The target is ribosome maturation factor RimM from Cytophagia, possibly a single domain of the protein. Its binding site combines strands and loops with a short helix near the C-terminus, presenting a hydrophobic patch bordered by mostly acidic residues.

Target sequence: MAVTEYFELGTLSKPHGIKGAFHVYLDVDDPEEYEDLDAVFLQLGNEMVPYFITDLQIRSNLNLLSLEGIETLDAAKELVGVKLFLPVSMLPKLKDNQFYYHEIVGYQVIDKHHGPLGTVKEVYSTGAQDVLVMNYQSKEVLIPLMDAIIPKVDKKNQVIHSVLPDGLLEVYLDDAN

Starting 78-residue minibinder: MSEENLEFLYEFMYYGLKEIKAAEKMGSVKEARRRLAAVEDEYAEELARRGIDPEEVEQVVAWNKLPIKRMEERLRAQ

Predicted starting complex, target first:
């Protein structure tokens, strides 16, 4: 339990040039938040191995990464496909009722009126309205991430507290026309 | 927002979803869009009269369109 928790930042996708640089895929919401990053962990076998970043260029269609000690094409080729991680402690701190969308996958949904329901499958972002997709009774139930409908997230117990509008759940459960 | 206005917004949400699920049983994206547009038209004047925040109305509209998008994606994959 005292083990450092990590989150996946991205993947080394292919070599760039002959001096050991990489094209890197950054699998995060806001890549530009990381442009001043000084180090990154590479998952090598069963180990998280830290590397210092010597250059990181974040562009609209291209992210380039250079690592200390990786200075030739041959060295870069050996690391293609390696996943990149950062400690969870480097994520921005959130207010008590705020969360990262990846964090709540698998949480139990408990509704004020219906009691325990299903579990969170995923969060969809539509730009105008984020939607929590819940697995319940072998169905996907789409729940708006609106404050009135999802007033509380309990990270300690991994619970989403909901107040579903009357009739919404039943539309997904019934075949009524 | 008052409790009455929130309940009215939820009524709009419910009827939009109900019509989309009915159209989903018919397998018709076109019918789902038509039915949702009809519900939006039916509720537009009263939503405005109640002064319900246009941003909250837009959020409900966006949420109602997601089942149609997922239905369309499912049918294209067949």
């Amino acid at each position: 339990m005292a083990v450092t928790e990590y989150f996946e930042l991205g993947t080394l996708s292919k070599p760039h040039g002959i001096k050991g640089a990489f094209h890197v895929y950054l699998d995060v919401d806001d890549p530009e938040e990381y442009e001043d990053l000084d180090a990154v962990f590479l998952q090598l076998g069963n180990e998280m191995v830290p590397y210092f970043i010597t250059d990181l260029q974040i562009r609209s269609n291209l992210n380039l990464l250079s690592l200390e000690g990786i200075e030739t094409l041959d060295a870069a080729k050996e690391l293609v496909g390696v996943k990149l991680f950062l400690p969870v402690s480097m994520l921005p701190k959130l207010k008590d009722n705020q969360f990262y969308y990846h964090e709540i996958v698998g949480y139990q949904v408990i509704d004020k009126h219906h009691g325990p329901l299903g579990t969170v499958k995923e969060v969809y972002s539509t730009g105008a309205q984020d939607v929590l997709v819940m697995n319940y009774q072998s169905k996907e139930v789409l729940i708006p991430l609106m404050d009135a409908i999802i007033p509380k997230v309990d990270k300690k117990n991994q619970v989403i507290h909901s107040v579903l509008p009357d009739g919404l759940l039943e539309v997904y459960l019934d075949d009524a026309n | 927002m008052s409790e009455e206005n929130l309940e009215f917004l939820y009524e709009f949400m419910y009827y939009g979803l109900k019509e989309i699920k009915a159209a989903e049983k018919m397998g018709s994206v076109k019918e789902a869009r038509r039915r949702l547009a009809a519900v939006e038209d039916e509720y537009a004047e009263e939503l405005a009269r109640r002064g319900i925040d246009p941003e909250e109305v837009e959020q409900v509209v966006a949420w109602n369109k997601l089942p149609i998008k997922r239905m369309e994606e499912r049918l294209r994959a067949q």

In the starting design, binder helix 1 runs past target I149, P165, V171 and Y172, while helix 3 lies over target Y124, V131 and L142. All structures and binding outcomes here are predictions from a modeled interface, not measurements. Each mutant is made from, and compared with, the best design so far, called the incumbent. Mutated positions always belong to the binder.

## Mutant 1

The mutation is L to M at position 17, where the leucine rests against target V171 and Y172. The mutant is expected to be a weaker binder. The model cannot place it with confidence, but a flexible methionine may fit this patch less snugly than a branched leucine.

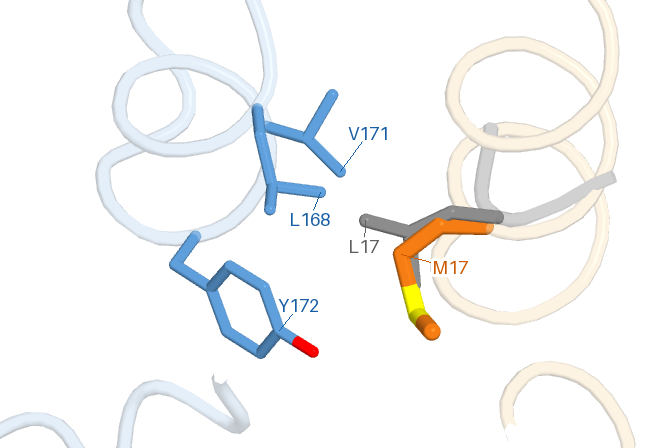
L to M at position 17 near target L168, V171 and Y172, with the old side chain gray, the new one orange and target residues blue. The close-ups each come from a single predicted structure, whose polar contacts are dashed; a bond that most other predictions lack is treated as absent in the text.

## Mutant 2

The same leucine, beside target V171 and Y172, changes again: L to E at position 17. The calculation disfavors this mutant and yields no reliable complex. Burying a carboxylate against hydrophobic side chains is probably costly.

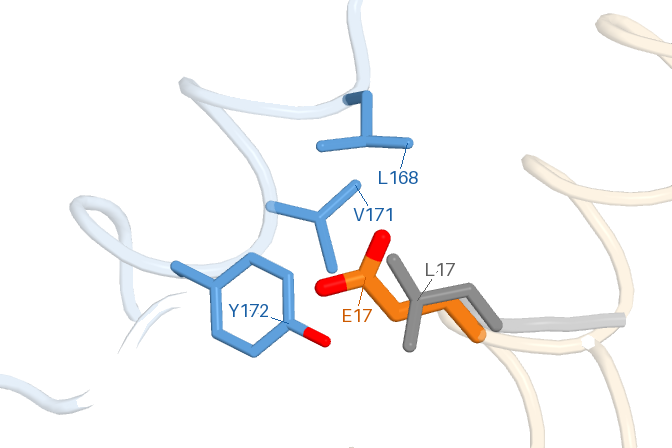
L to E at position 17, overlaid on the incumbent's pose, with target L168, V171 and Y172.

## Mutant 3

Y to H at position 14 is paired with K to I at position 21. The tyrosine contacts target G167 and V171, and the lysine target V171 and Y172. By the model, the mutant is less likely to bind. Its placement is uncertain, and neither mutation can be singled out as the cause.

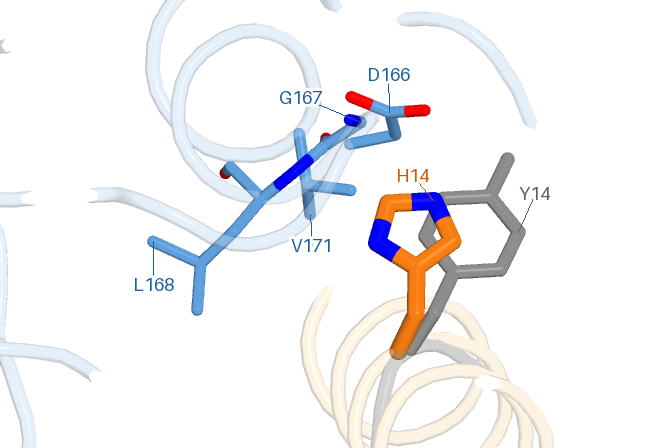
Y to H at position 14, overlaid on the incumbent's pose, with target D166, G167, L168 and V171.

## Mutant 4

Y to F at position 14 removes only the hydroxyl from the ring that lies against target G167 and V171. A weaker binder is expected. No dependable pose emerges, and the tyrosine's contacts do not explain why its hydroxyl would matter.

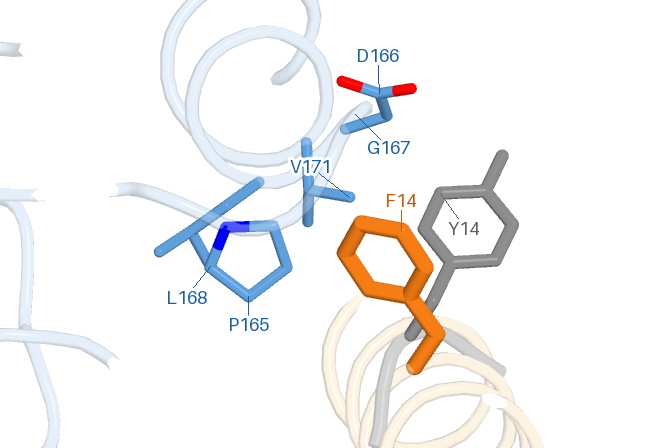
Y to F at position 14, with target P165 through L168 and V171.

## Mutant 5

L to E at position 17, facing target V171 and Y172, is combined with R to E at position 70. The arginine forms salt bridges with target E122 and E140, leans on Y124 and L142, and sits near the like-charged K121. The pair is disfavored by the calculation, which finds no convincing arrangement. Reversing the charge plausibly turns salt bridges into repulsion, but E17 is already unfavorable alone, so the cost of E70 is unknown.

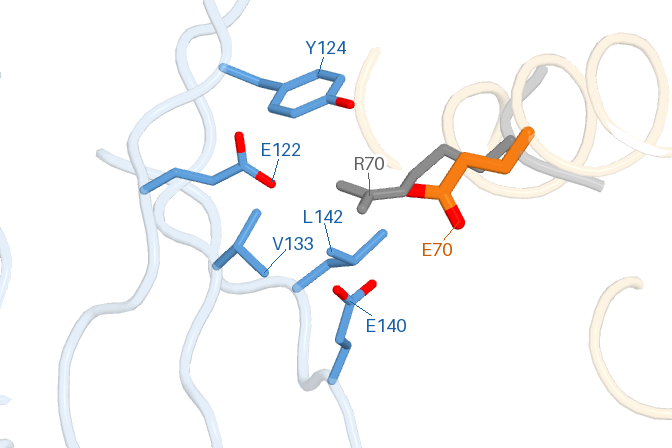
R to E at position 70, overlaid on the incumbent's pose, with target E122, Y124, V133, E140 and L142.

## Mutant 6

K to Y at position 18 replaces a lysine that only grazes target V171 and N177. The model rates the mutant less likely to bind and leaves its position unresolved. The lysine's faint contacts offer no clear explanation.

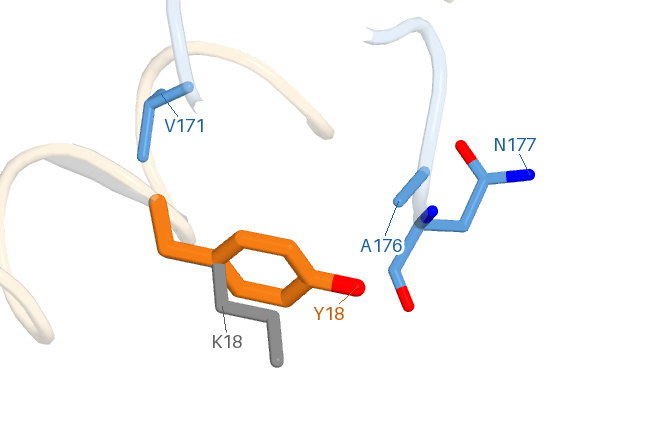
K to Y at position 18, overlaid on the incumbent's pose, with target V171, A176 and N177.

## Mutant 7

This mutant carries L to Y at position 17, beside target V171 and Y172, and K to M at position 25, beside target D175. It is expected to be a weaker binder, and its docking is uncertain. The ring could crowd the leucine's space, or the lost positive charge could matter near the acidic tail; the effects cannot be separated.

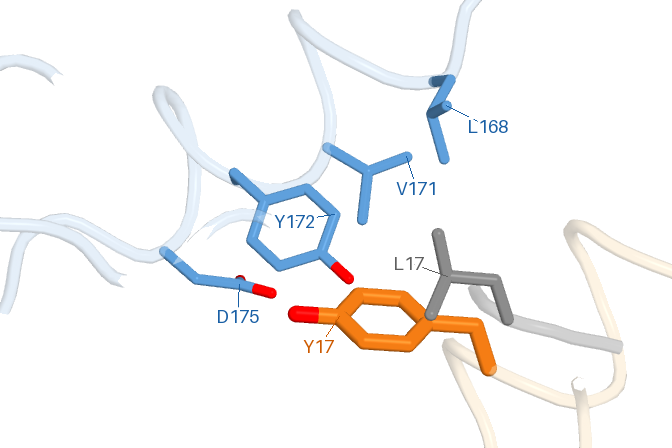
L to Y at position 17, with target L168, V171, Y172 and D175.

## Mutant 8

K to Y at position 21 accompanies K to E at position 25. The first lysine touches target V171 and Y172, the second target D175. The calculation disfavors the combination and gives no trustworthy pose. Removing positive charge and adding negative charge near target D174 and D175 is a plausible, though unisolated, cause.

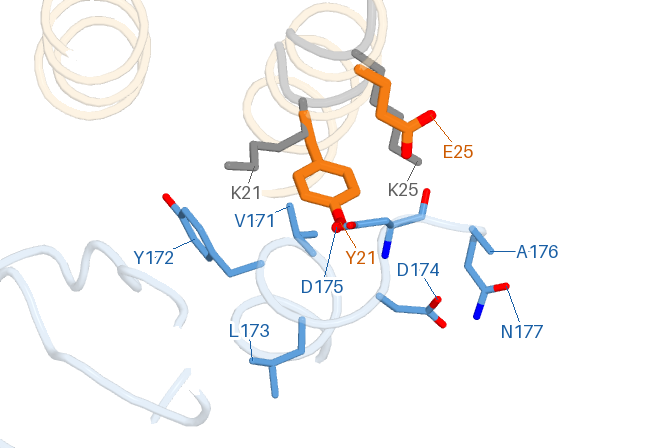
K to Y at position 21 and K to E at position 25, with target V171 through N177.

## Mutant 9

L to I at position 6 alters a residue that just brushes target A148. This mutant is less likely to bind, by the model, and is not confidently docked. So light a contact explains little, although isoleucine's lower helix propensity may contribute. The starting design remains the incumbent.

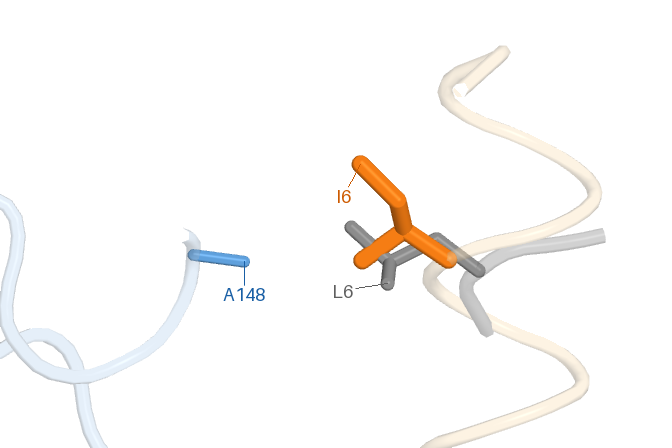
L to I at position 6, with target A148.

## Mutant 10

Y to K at position 14 comes with E to F at position 56. The tyrosine lies on target G167 and V171, while the glutamate has no lasting target contact. The mutant is expected to be a stronger binder, and both mutations enter the incumbent.

K14 hydrogen-bonds to the backbone of target D166 and lies along G167 and L168, whereas F56 only skims target M146. Binder K18 gains contact with target V171 as binder K21 loses it. A long, flexible amine may suit this acidic turn better than the rings tried there, but neither mutation is tested alone.

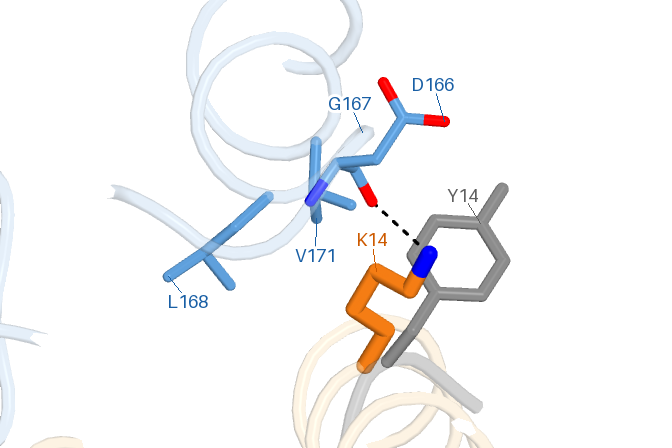
Y to K at position 14, with target D166, G167, L168 and V171.

## Mutant 11

N to M at position 64 changes a helix 3 residue with no consistent target contact. The calculation favors the mutant, which becomes the incumbent. M64 makes no lasting contact either, and binder K21 slips off target Y172, so contacts do not explain the gain. Methionine's greater helix propensity is one possibility.

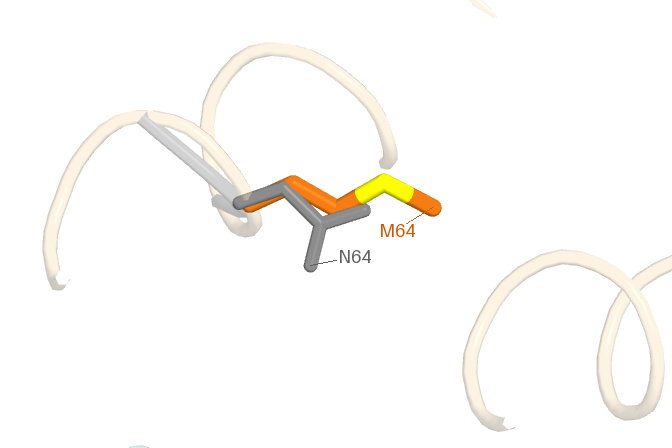
N to M at position 64, with no target residue close enough to draw.

## Mutant 12

M to V at position 13 shortens a side chain that rests on target P144. A much weaker binder is expected. V13 makes no stable contact with the target, and binder L17 loses target V171, although binder K21 picks up target D175 and binder W63 target I149. Valine probably lacks the reach to fill this hydrophobic space.

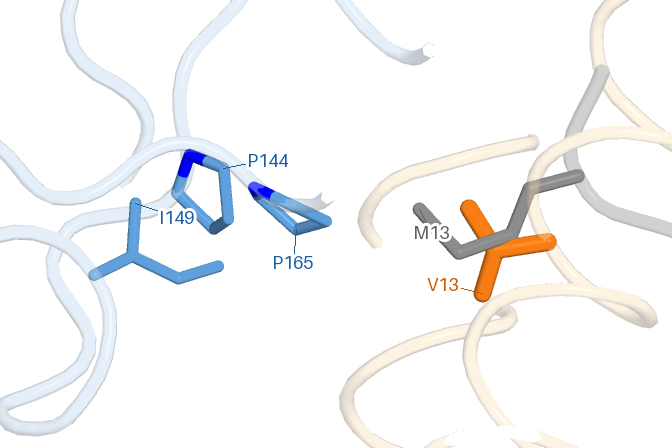
M to V at position 13, with target P144, I149 and P165.

## Mutant 13

L to F at position 9 is joined by Y to N at position 10. The leucine scarcely meets target M146, and the tyrosine covers target I149 and P165. By the model, this mutant is far less likely to bind.

F9 has no persistent contact, and N10 keeps only P165. Binder M13 moves from target P144 to P165, and binder V60 meets target M146, while binder K14 loses its hydrogen bond and binder E58 leaves target A128. Losing the aromatic cover over I149 may unsettle helix 1, though F9 could share responsibility.

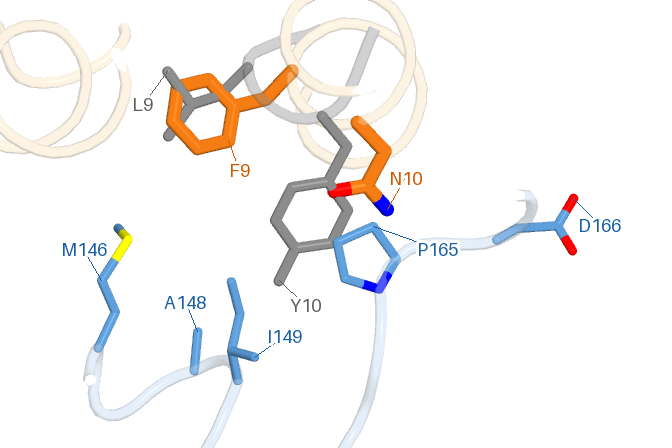
L to F at position 9 and Y to N at position 10, with target M146, A148, I149, P165 and D166.

## Mutant 14

Y to W at position 10, over target I149 and P165, is combined with K to L at position 21, now only lightly touching target V171 and Y172. The calculation rates the mutant about level with the incumbent, which is retained. W10 keeps the tyrosine's contacts and adds target M146 and A148, while L21 settles on V171. A larger ring appears tolerated, but the added contact brings no net benefit in this pairing.

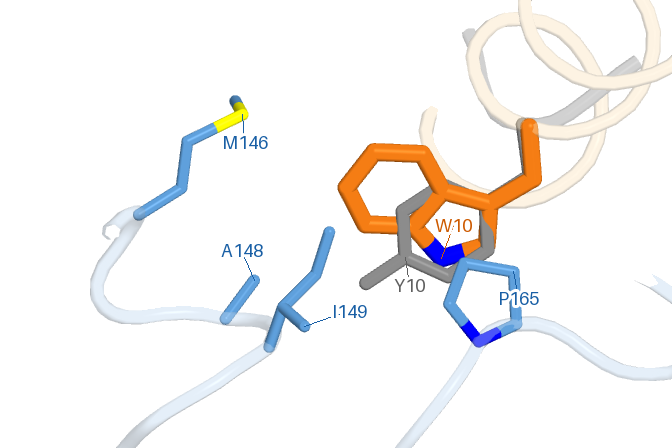
Y to W at position 10, with target M146, A148, I149 and P165.

## Mutant 15

P to N at position 67 replaces a proline within helix 3 that contacts target L142. The mutant is expected to be a much stronger binder and takes over as incumbent.

N67 keeps L142 and both touches and hydrogen-bonds to target Y172. Binder K21 and W63 also gain contact with Y172, and binder R70 with L142. The polar side chain likely helps anchor the tyrosine, and restoring the backbone NH that proline lacks may steady the helix.

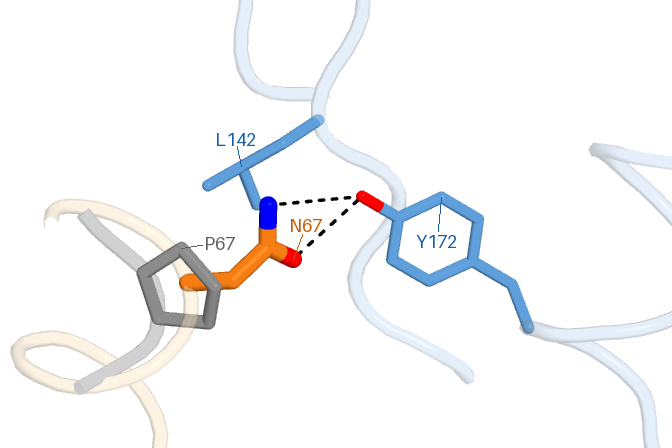
P to N at position 67, with target L142 and Y172.

## Mutant 16

E to D at position 72 shortens an acidic residue that has no regular target contact. The mutant is about as likely to bind, by the model, and is not carried forward. D72 also stays clear of the target, consistent with a permissive position, although binder K14 loses its packing against target D166.

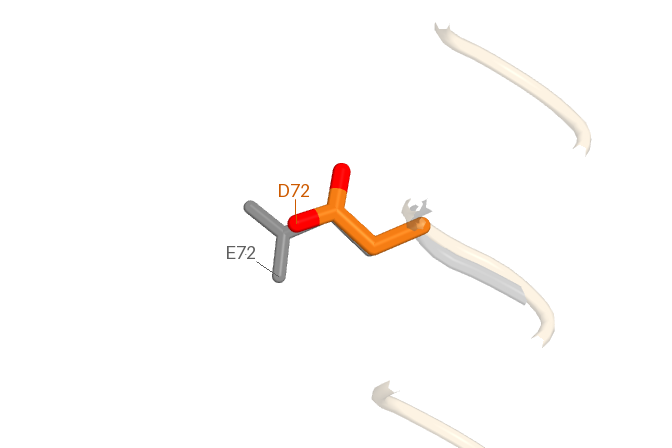
E to D at position 72, with no target residue close enough to draw.

## Mutant 17

N to H at position 67 exchanges the asparagine that touches target L142 and hydrogen-bonds to Y172. Predicted binding is essentially unchanged, so N67 stays. H67 preserves these interactions, although binder M13, W63 and R70 lose contact with target P144, Y172 and L142, respectively. The tie suggests that a non-proline hydrogen-bonding residue matters more than the particular side chain.

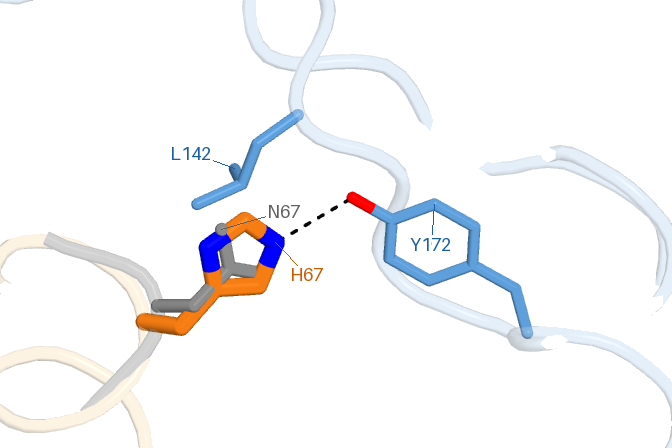
N to H at position 67, with target L142 and Y172.

## Final design

The best design is mutant 15, which carries K14, F56, M64 and N67. It is expected to be a much stronger binder than the starting design, and its interface is modeled with confidence.

Final sequence: MSEENLEFLYEFMKYGLKEIKAAEKMGSVKEARRRLAAVEDEYAEELARRGIDPEFVEQVVAWMKLNIKRMEERLRAQ

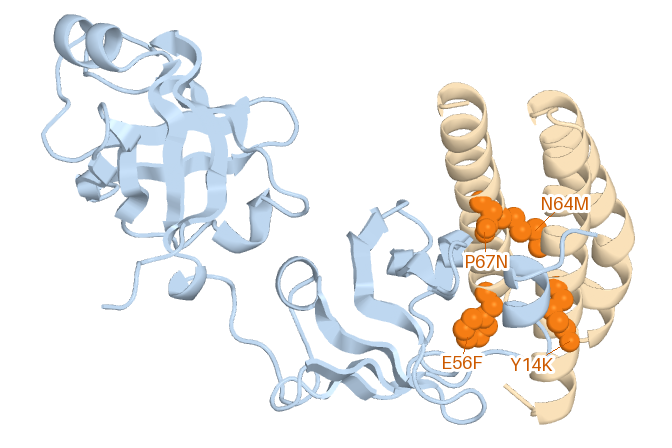
The final complex, with the target pale blue, the binder pale orange and side chains that differ from the start as orange spheres.

## What the target wants

The predictions favor a hydrophobic center supplied by both helices. On helix 1, this means an aromatic residue at position 10 over target I149 and P165, a long nonpolar side chain at 13 reaching P144, and leucine at 17 against L168, V171 and Y172. On helix 3, W63 spans the target's central patch and hydrogen-bonds to the L142 backbone, while L66 covers target Y124, T126, V131 and L142; neither is varied here. Position 67 favors a hydrogen-bond partner for target Y172, either asparagine or histidine. Methionine is preferred to asparagine at 64, without direct contact.

Around the rim, the modeled interface places positive charges beside acidic target residues: binder K14 at the D166 backbone, K25 with D174, R70 with E122 and E140, and R74 with E140. Their individual contributions are not isolated.

The calculations argue against proline at 67, valine at 13, methionine or glutamate at 17, tyrosine at 18 and isoleucine at 6. Asparagine at 10 and acidic residues at 25 or 70 also look unfavorable, though each is seen only alongside another mutation.